Variants of a minibinder against small ribosomal subunit protein uS8

The target is small ribosomal subunit protein uS8.

Target sequence: MHLTDPIADMLTRIRNGNMARHTEVKVPFSKIKESMASILKNEGYIAGYEIKEEGNIRDIVITLKYMDGDAVIKGLKRISKPGRRVYTSVENLPKVLGGLGIAIVSTPKGVITDKECRKHSVGGEVLCYVW

Starting binder sequence: NPELARLNFIMDQYMEELAKLLAAKRALKAALGKVKGSKKGMAAFNKERLYLKSELRKVVAAMAKVEAGQEAAEEEIEAEEAQQGGQNQ

Here is the predicted structure of the unmutated complex.
């Protein structure tokens, strides 16, 4: 698989796993992907995640979450892409689904949610929306 | 790109509908305590719950189709830009 956008790959694997009603999905490890998985867990979109190492290969194993037979994650949208980066100030950061969803933002203070961006008055690169 | 703009507009409309359906589902859950112990109340509650579940599934499925179209249009734009970039080297 040619990975021109590893974050988009992670989001696609989660989306496909939810559509197929899988219990877990694996994504290749990176620190930014782990930070994103941590946000998804803390915001209640996934049940959890763990890092698995087999030889030289590290994976994030994400446990998907369902409620009343439906995926908790209703949608995922990749925003900033390697060929077209999207940066925003905190003032221009949108509310996803009027606040029912989140934006995941890469900032100088780390990878955080739009709510945390507003709390700390920082902007950054908008990685994705989740709802 | 006119196709991407059209799909973005459609997606925005589905996002509004999704928010309304999620709000309705939340309001229905909050009413559960008032109808517990009533056979007719619970039957009406479950009928509405199944209706909202069905409508949510329809909207989510429609959004997935629009998103696939958005991805295809974005890939066309990226391919055109890569072709231009390749000519500069």
């Amino acid at each position: 698989m040619h990975l021109t956008d590893p974050i988009a790959d992670m989001l696609t694997r989660i989306r496909n796993g939810n559509m197929a009603r899988h219990t877990e999905v694996k994504v290749p490890f990176s620190k930014i992907k782990e930070s994103m998985a941590s946000i998804l867990k803390n915001e209640g979109y996934i049940a959890g995640y763990e890092i698995k190492e087999e030889g030289n290969i590290r994976d994030i194993v994400i446990t998907l979450k369902y409620m009343d037979g439906d995926a908790v994650i209703k949608g995922l949208k990749r925003i900033s892409k390697p060929g077209r980066r999207v940066y925003t100030s905190v003032e221009n950061l949108p509310k996803v689904l009027g606040g029912l969803g989140i934006a995941i933002v890469s900032t100088p203070k780390g990878v955080i949610t739009d709510k945390e961006c507003r709390k700390h008055s920082v902007g950054g690169e908008v990685l994705c929306y989740v709802w | 790109n006119p196709e991407l703009a059209r799909l973005n507009f459609i997606m925005d409309q589905y996002m509004e509908e999704l928010a309304k359906l999620l709000a309705a589902k939340r309001a229905l859950k909050a009413a559960l305590g008032k109808v517990k112990g009533s056979k007719k109340g619970m039957a009406a509650f479950n009928k509405e719950r199944l209706y909202l579940k069905s409508e949510l599934r329809k909207v989510v499925a429609a959004m997935a189709k629009v998103e696939a179209g958005q991805e295809a249009a974005e890939e066309e734009i990226e391919a055109e830009e890569a072709q231009q970039g390749g000519q500069n080297q």

All structures and outcomes described here are computed predictions, and none has been tested by experiment.

The first variant carries p.Leu22Trp in the binder's first helix, where the leucine lightly brushes target Leu97 and Leu100. It is a far poorer predicted binder than the starting design, and the edit is dropped. The variant cannot be placed on the target with confidence, which suggests that there is too little room here for an indole ring.

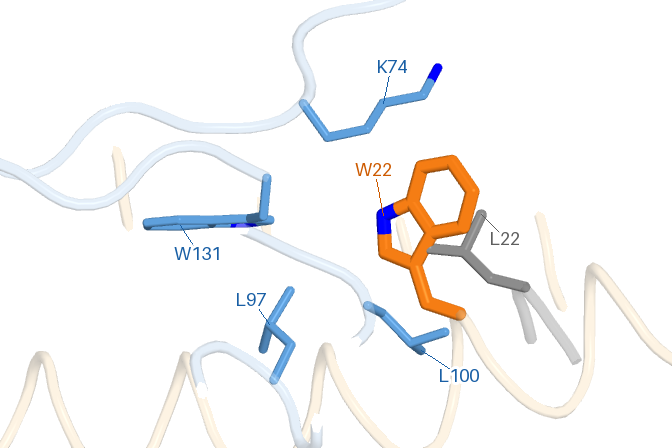
The binder edit p.Leu22Trp, with the old side chain in gray, the new one in orange, and target Lys74, Leu97, Leu100 and Trp131 in blue. Dashes in these pictures mark polar contacts in a single prediction; the text follows the consensus of the predictions, so the two can differ.

In the second helix, p.Glu67Gln replaces a glutamate that forms a salt bridge with target Arg15. The variant comes out far ahead in the prediction and becomes the best design so far. The glutamine hydrogen-bonds to the backbone of target Leu76, and binder Glu78 gains a salt bridge with target Lys81. An amide can donate a hydrogen bond where a carboxylate cannot, which probably makes it the better partner for this target strand.

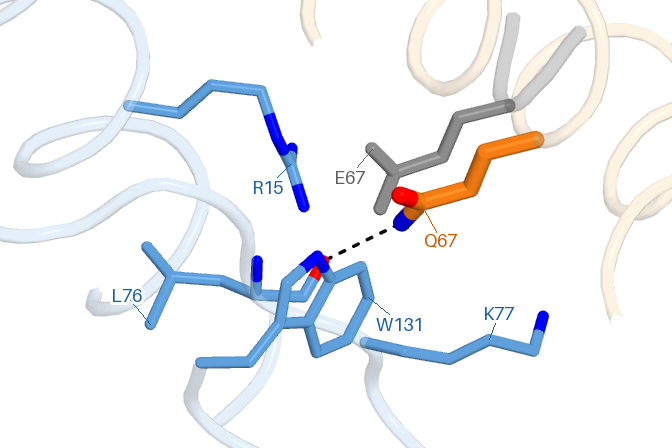
The edit p.Glu67Gln beside target Arg15, Leu76, Lys77 and Trp131.

The edit p.Arg57Ala removes a second-helix arginine that lies against target Asp70 and forms a salt bridge with it, while also sitting near the like charge of target Arg21. This variant is predicted to bind much more weakly than the best design so far, so the arginine stays. Alanine makes no lasting contact, and the pairing with the aspartate appears to be worth more than any relief from repulsion.

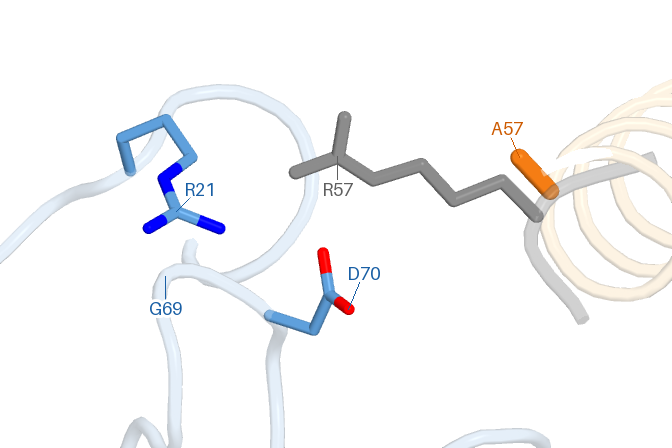
The edit p.Arg57Ala with target Arg21, Gly69 and Asp70.

In the first helix, p.Ala23Ile enlarges an alanine that has no consistent contact with the target. The result is a better predicted binder, and the edit is carried forward. Isoleucine just reaches target Leu100, so the gain may come from a small extension of the hydrophobic contact with that loop.

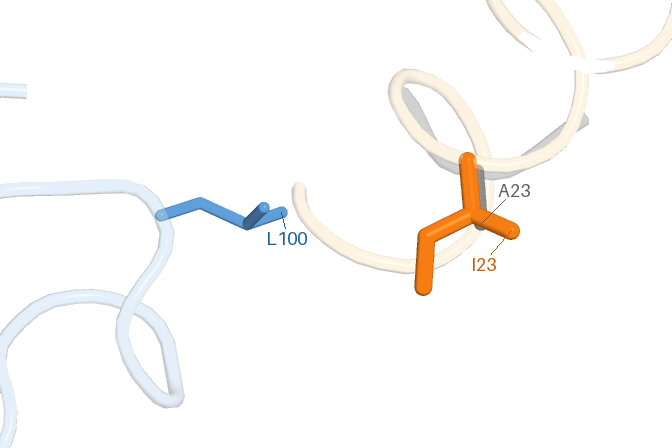
The edit p.Ala23Ile next to target Leu100.

The next variant combines p.Ala19Leu and p.Gln70Trp. Binder Ala19, in the first helix, rests against target Leu97, while binder Gln70, in the second, grazes target Lys77. By the score, the pair is far inferior to the best design so far, and neither edit is kept. No reliable binding arrangement emerges. Leucine may crowd a close approach to the target, or tryptophan may be too bulky for its site, but the two effects cannot be separated.

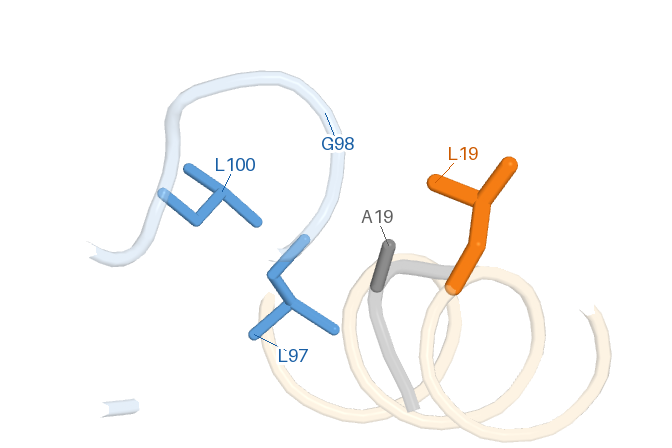
The edit p.Ala19Leu, with the variant laid onto the earlier design's pose, near target Leu97, Gly98 and Leu100.

Two first-helix lysines change together in p.Lys25Gln and p.Lys29Trp. The former has no stable target contact, and the latter only skims target Met67. This variant is predicted to bind more tightly and becomes the best design so far. Both new side chains lie against target Met67, and the tryptophan also meets target Asp68. Binder Arg49 now packs against that aspartate and binder Glu78 against target Arg84, while the salt bridges from binder Lys53 to target Asp68 and from binder Glu74 to target Lys81 disappear. Better coverage of the methionine is a plausible reason for the gain, though neither edit can be credited alone.

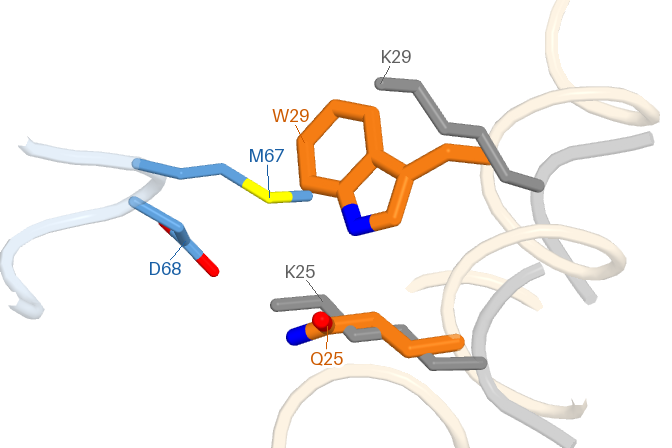
The edits p.Lys29Trp and p.Lys25Gln with target Met67 and Asp68.

Also in the first helix, p.Ala19Gly is paired with p.Leu22Pro. The alanine sits against target Leu97, and the leucine now makes glancing contact with target Lys74 and Leu97. The variant comes out far behind in the prediction and is set aside. Its position on the target is uncertain. Glycine adds flexibility and proline lacks the backbone hydrogen that a helix needs, so either or both may disrupt the binder's fold.

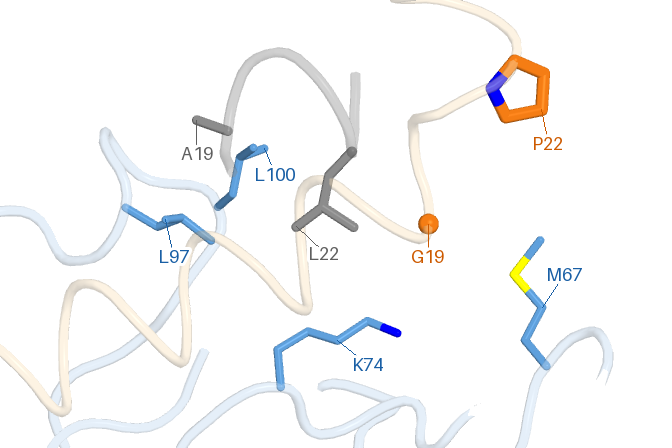
The edits p.Ala19Gly and p.Leu22Pro, with the variant laid onto the earlier design's pose, near target Met67, Lys74, Leu97 and Leu100.

Near the end of the second helix, p.Gly85Glu alters a glycine with no regular target contact. The variant is level with the best design so far and is not adopted. The glutamate finds no partner either, which presumably explains the lack of effect.

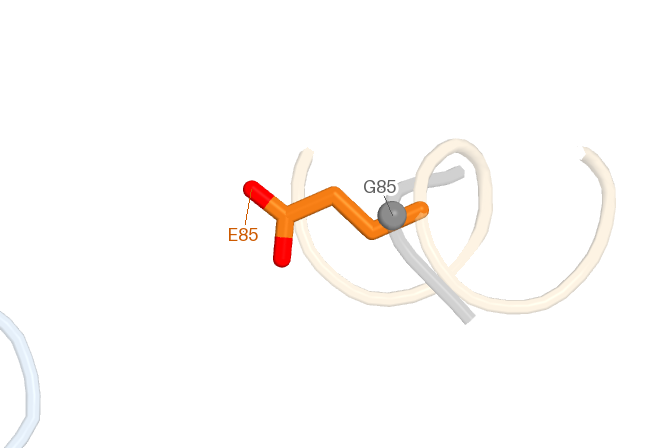
The edit p.Gly85Glu, with no target residue close enough to be drawn.

The edit p.Lys53Tyr replaces a second-helix lysine that lies along target Asp68 and hydrogen-bonds to its backbone. It gives a poorer predicted binder and is discarded. Tyrosine presses against target Asp68 and Asp70, but the hydrogen bond is gone, and binder Trp29 loses its contact with target Asp68. Aromatic packing seems an inadequate substitute for a polar link to this acidic loop.

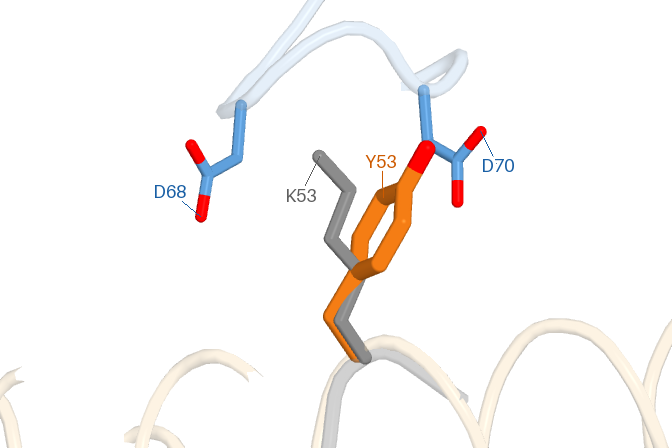
The edit p.Lys53Tyr beside target Asp68 and Asp70.

At the same position, p.Lys53Asn puts a short amide in place of the lysine that reaches the backbone of target Asp68. The prediction is about unchanged, and the lysine is retained. Asparagine makes its own hydrogen bond to the aspartate, and binder Arg57 is no longer close to target Arg21. This suggests that hydrogen bonding matters more here than positive charge.

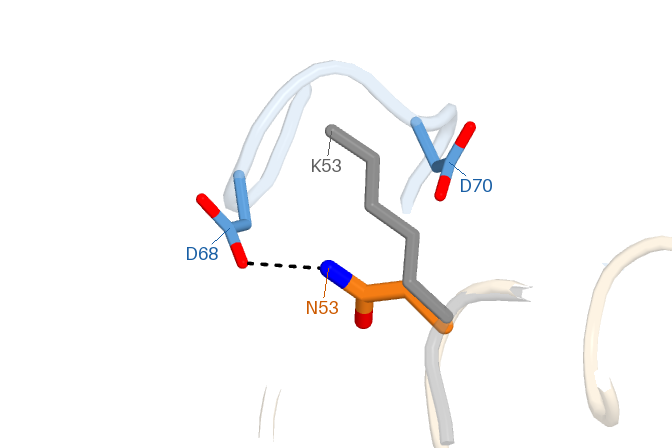
The edit p.Lys53Asn beside target Asp68 and Asp70.

Another variant joins p.Ile23Lys in the first helix with p.Ile77Glu in the second. In the best design so far, binder Ile23 is seated against target Leu100, and binder Ile77 has only marginal contact with target Arg84. Binding is predicted to be much weaker, and both edits are dropped. The complex cannot be modelled with confidence. A charge beside the target leucine is one possible cause, although the loss of either isoleucine could contribute.

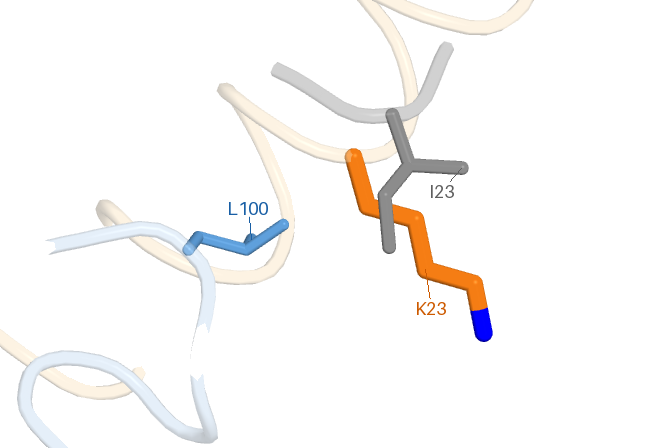
The edit p.Ile23Lys next to target Leu100.

With p.Glu81Trp, the second helix exchanges a glutamate that forms a salt bridge with target Arg84 for a large aromatic residue. The variant is comparable by the score and is not taken forward. Tryptophan only brushes the arginine, so this salt bridge appears dispensable on its own.

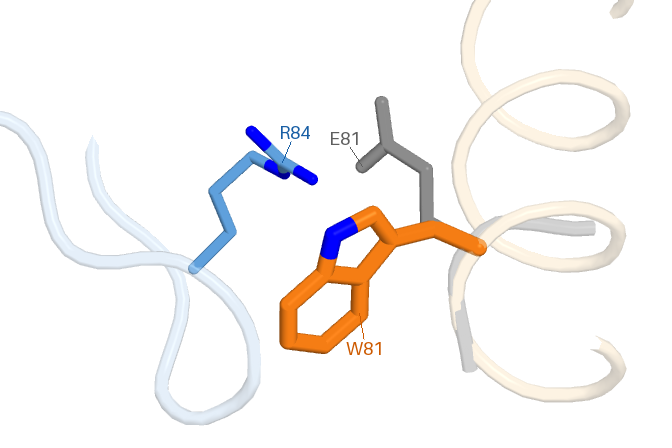
The edit p.Glu81Trp with target Arg84.

The edit p.Met15Gly removes a first-helix side chain that rests on target Leu97 and Trp131. The variant comes out about even with the best design so far, which keeps its methionine. Glycine makes faint contact with target Leu97 and Leu100. Binder Leu18 and Ala19 switch from the first of these leucines to the second, binder Ile23 loses its packing on target Leu100, and binder Met63 picks up target Leu97. The hydrophobic contacts seem able to rearrange enough to compensate.

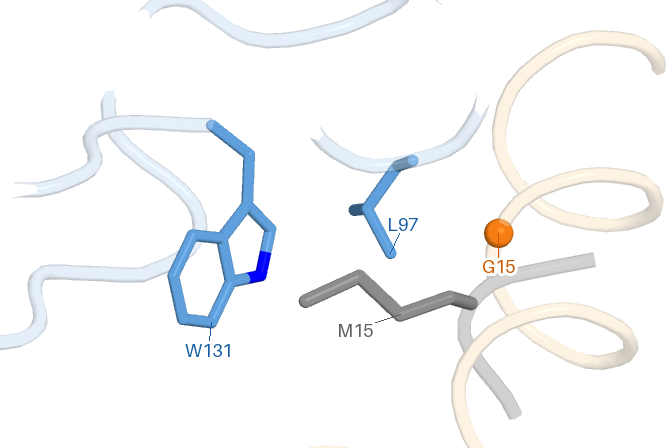
The edit p.Met15Gly with target Leu97 and Trp131.

In the second helix, p.Leu56Ile changes the branching of a residue with no persistent target contact. Predicted binding is much the same, and the leucine stays. Isoleucine just reaches target Lys74, apparently too lightly to matter.

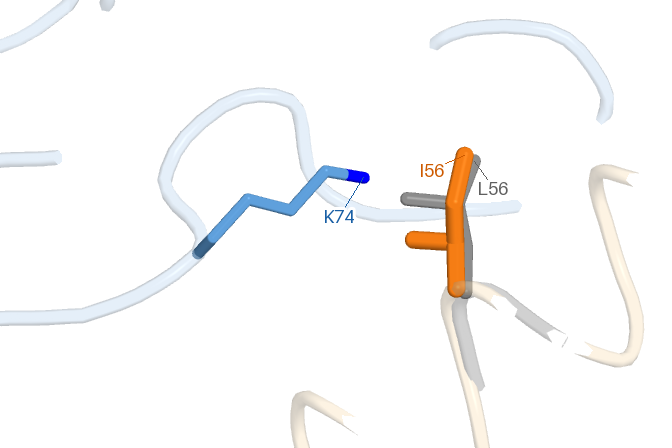
The edit p.Leu56Ile near target Lys74.

The edit p.Glu74Asp shortens a second-helix side chain that forms a salt bridge with target Lys77. The variant is neither ahead nor behind in the prediction and is not kept. Aspartate loses the bridge and only grazes target Lys81 and Arg84. The exact pairing may count for little in this basic region of the target.

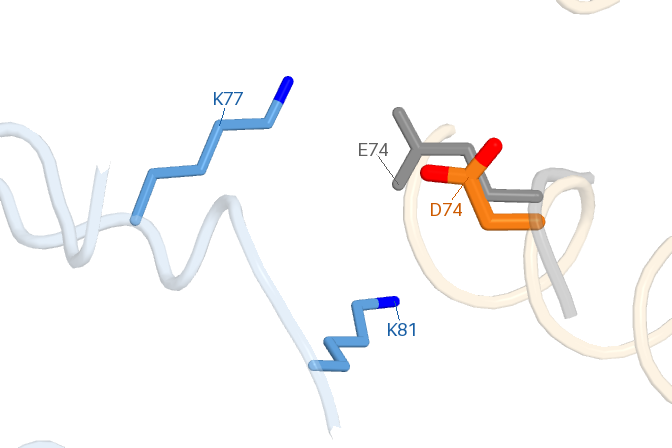
The edit p.Glu74Asp with target Lys77 and Lys81.

Close to the binder's C terminus, p.Gly86Gln replaces a glycine that does not steadily engage the target. The variant is about equal by the score, leaving the best design so far unchanged. Glutamine likewise forms no lasting contact, consistent with a position outside the interface.

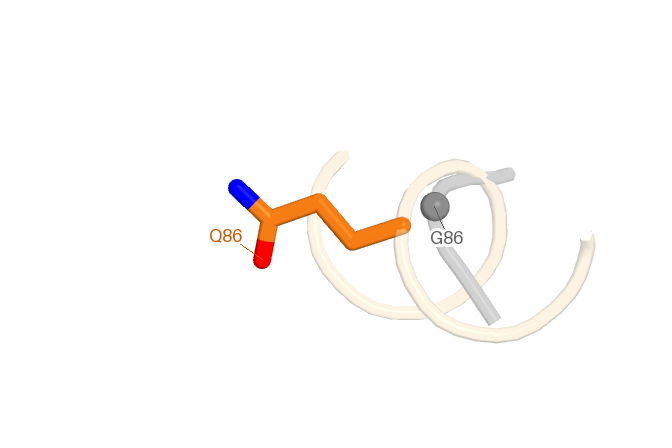
The edit p.Gly86Gln, with no target residue near enough to be shown.

The edit p.Arg49Ala removes a second-helix arginine that both packs against target Asp68 and forms a salt bridge with it. The variant is inferior by the score, and the arginine is retained. Alanine has no stable contact, binder Gln25 comes away from target Met67, and binder Trp29 from target Asp68. Binder Lys53 regains its salt bridge with that aspartate, apparently without making up the loss. The arginine probably helps to hold the loop against the neighboring binder residues.

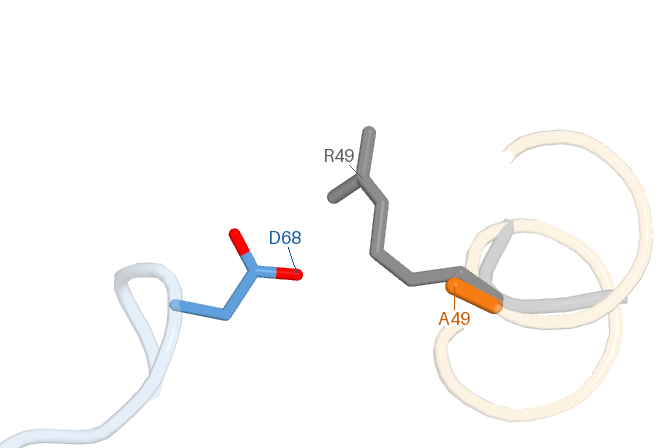
The edit p.Arg49Ala next to target Asp68.

With p.Lys53Arg, a guanidinium group replaces the amine of the binder lysine that contacts target Asp68 and its backbone. The variant is a similar predicted binder to the best design so far and is not adopted. Arginine preserves the packing and the backbone hydrogen bond, and adds a salt bridge to the aspartate without evident benefit. Lysine, asparagine and arginine all hydrogen-bond to this target residue, whereas tyrosine does not, so that bond is the likeliest common factor.

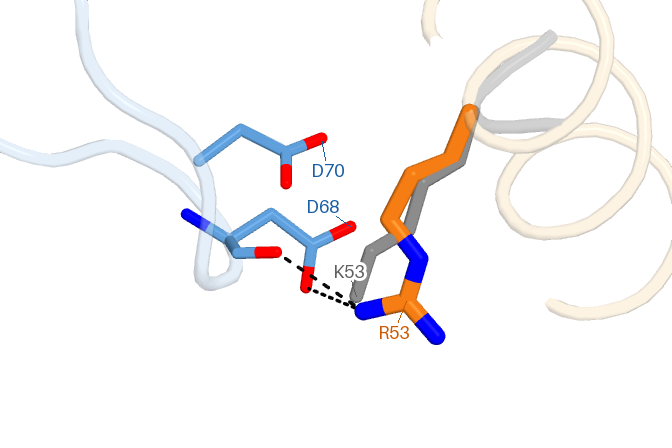
The edit p.Lys53Arg beside target Asp68 and Asp70.

The best design overall carries p.Ala23Ile, p.Lys25Gln, p.Lys29Trp and p.Glu67Gln. It is a far better predicted binder than the starting design, and its interface is modelled with confidence.

Final binder sequence: NPELARLNFIMDQYMEELAKLLIAQRALWAALGKVKGSKKGMAAFNKERLYLKSELRKVVAAMAKVQAGQEAAEEEIEAEEAQQGGQNQ

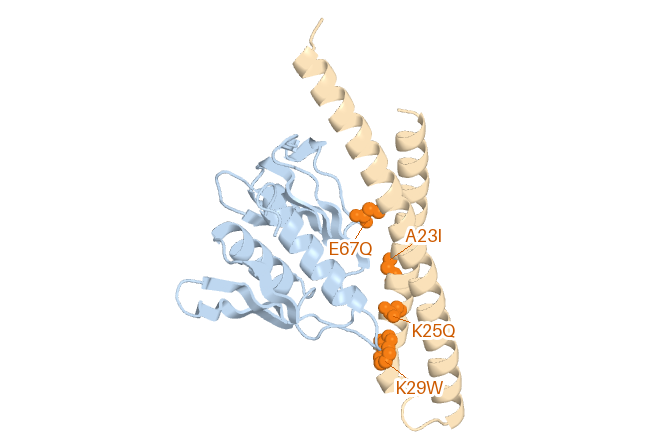
The whole final complex, with the target in pale blue, the binder in pale orange, and the side chains that differ from the start as orange spheres.

Against this target, the predictions favor a neutral amide at binder position 67 for the backbone of target Leu76, and arginines at binder positions 57 and 49 for target Asp70 and Asp68, with the former the more costly to remove. At the same acidic loop they favor a side chain at binder position 53 that hydrogen-bonds to target Asp68, and the binder pair Gln25 and Trp29 over target Met67. The hydrophobic surface of target Leu97, Leu100 and Trp131 is met by binder Met15, Leu18, Ala19, Ile23 and Met63, where isoleucine is preferred to alanine at position 23 and the side chain at position 15 can be spared. Binder Glu74, Glu78 and Glu81 complement target Lys77, Lys81 and Arg84, although the first and last of these glutamates each tolerate a replacement.

The predictions disfavor tryptophan at binder position 22, tyrosine at 53, and alanine in place of either arginine. On the less certain evidence of paired edits, they also argue against added bulk at binder positions 19 and 70, helix-breaking residues at 19 and 22, and charges in place of the isoleucines at 23 and 77.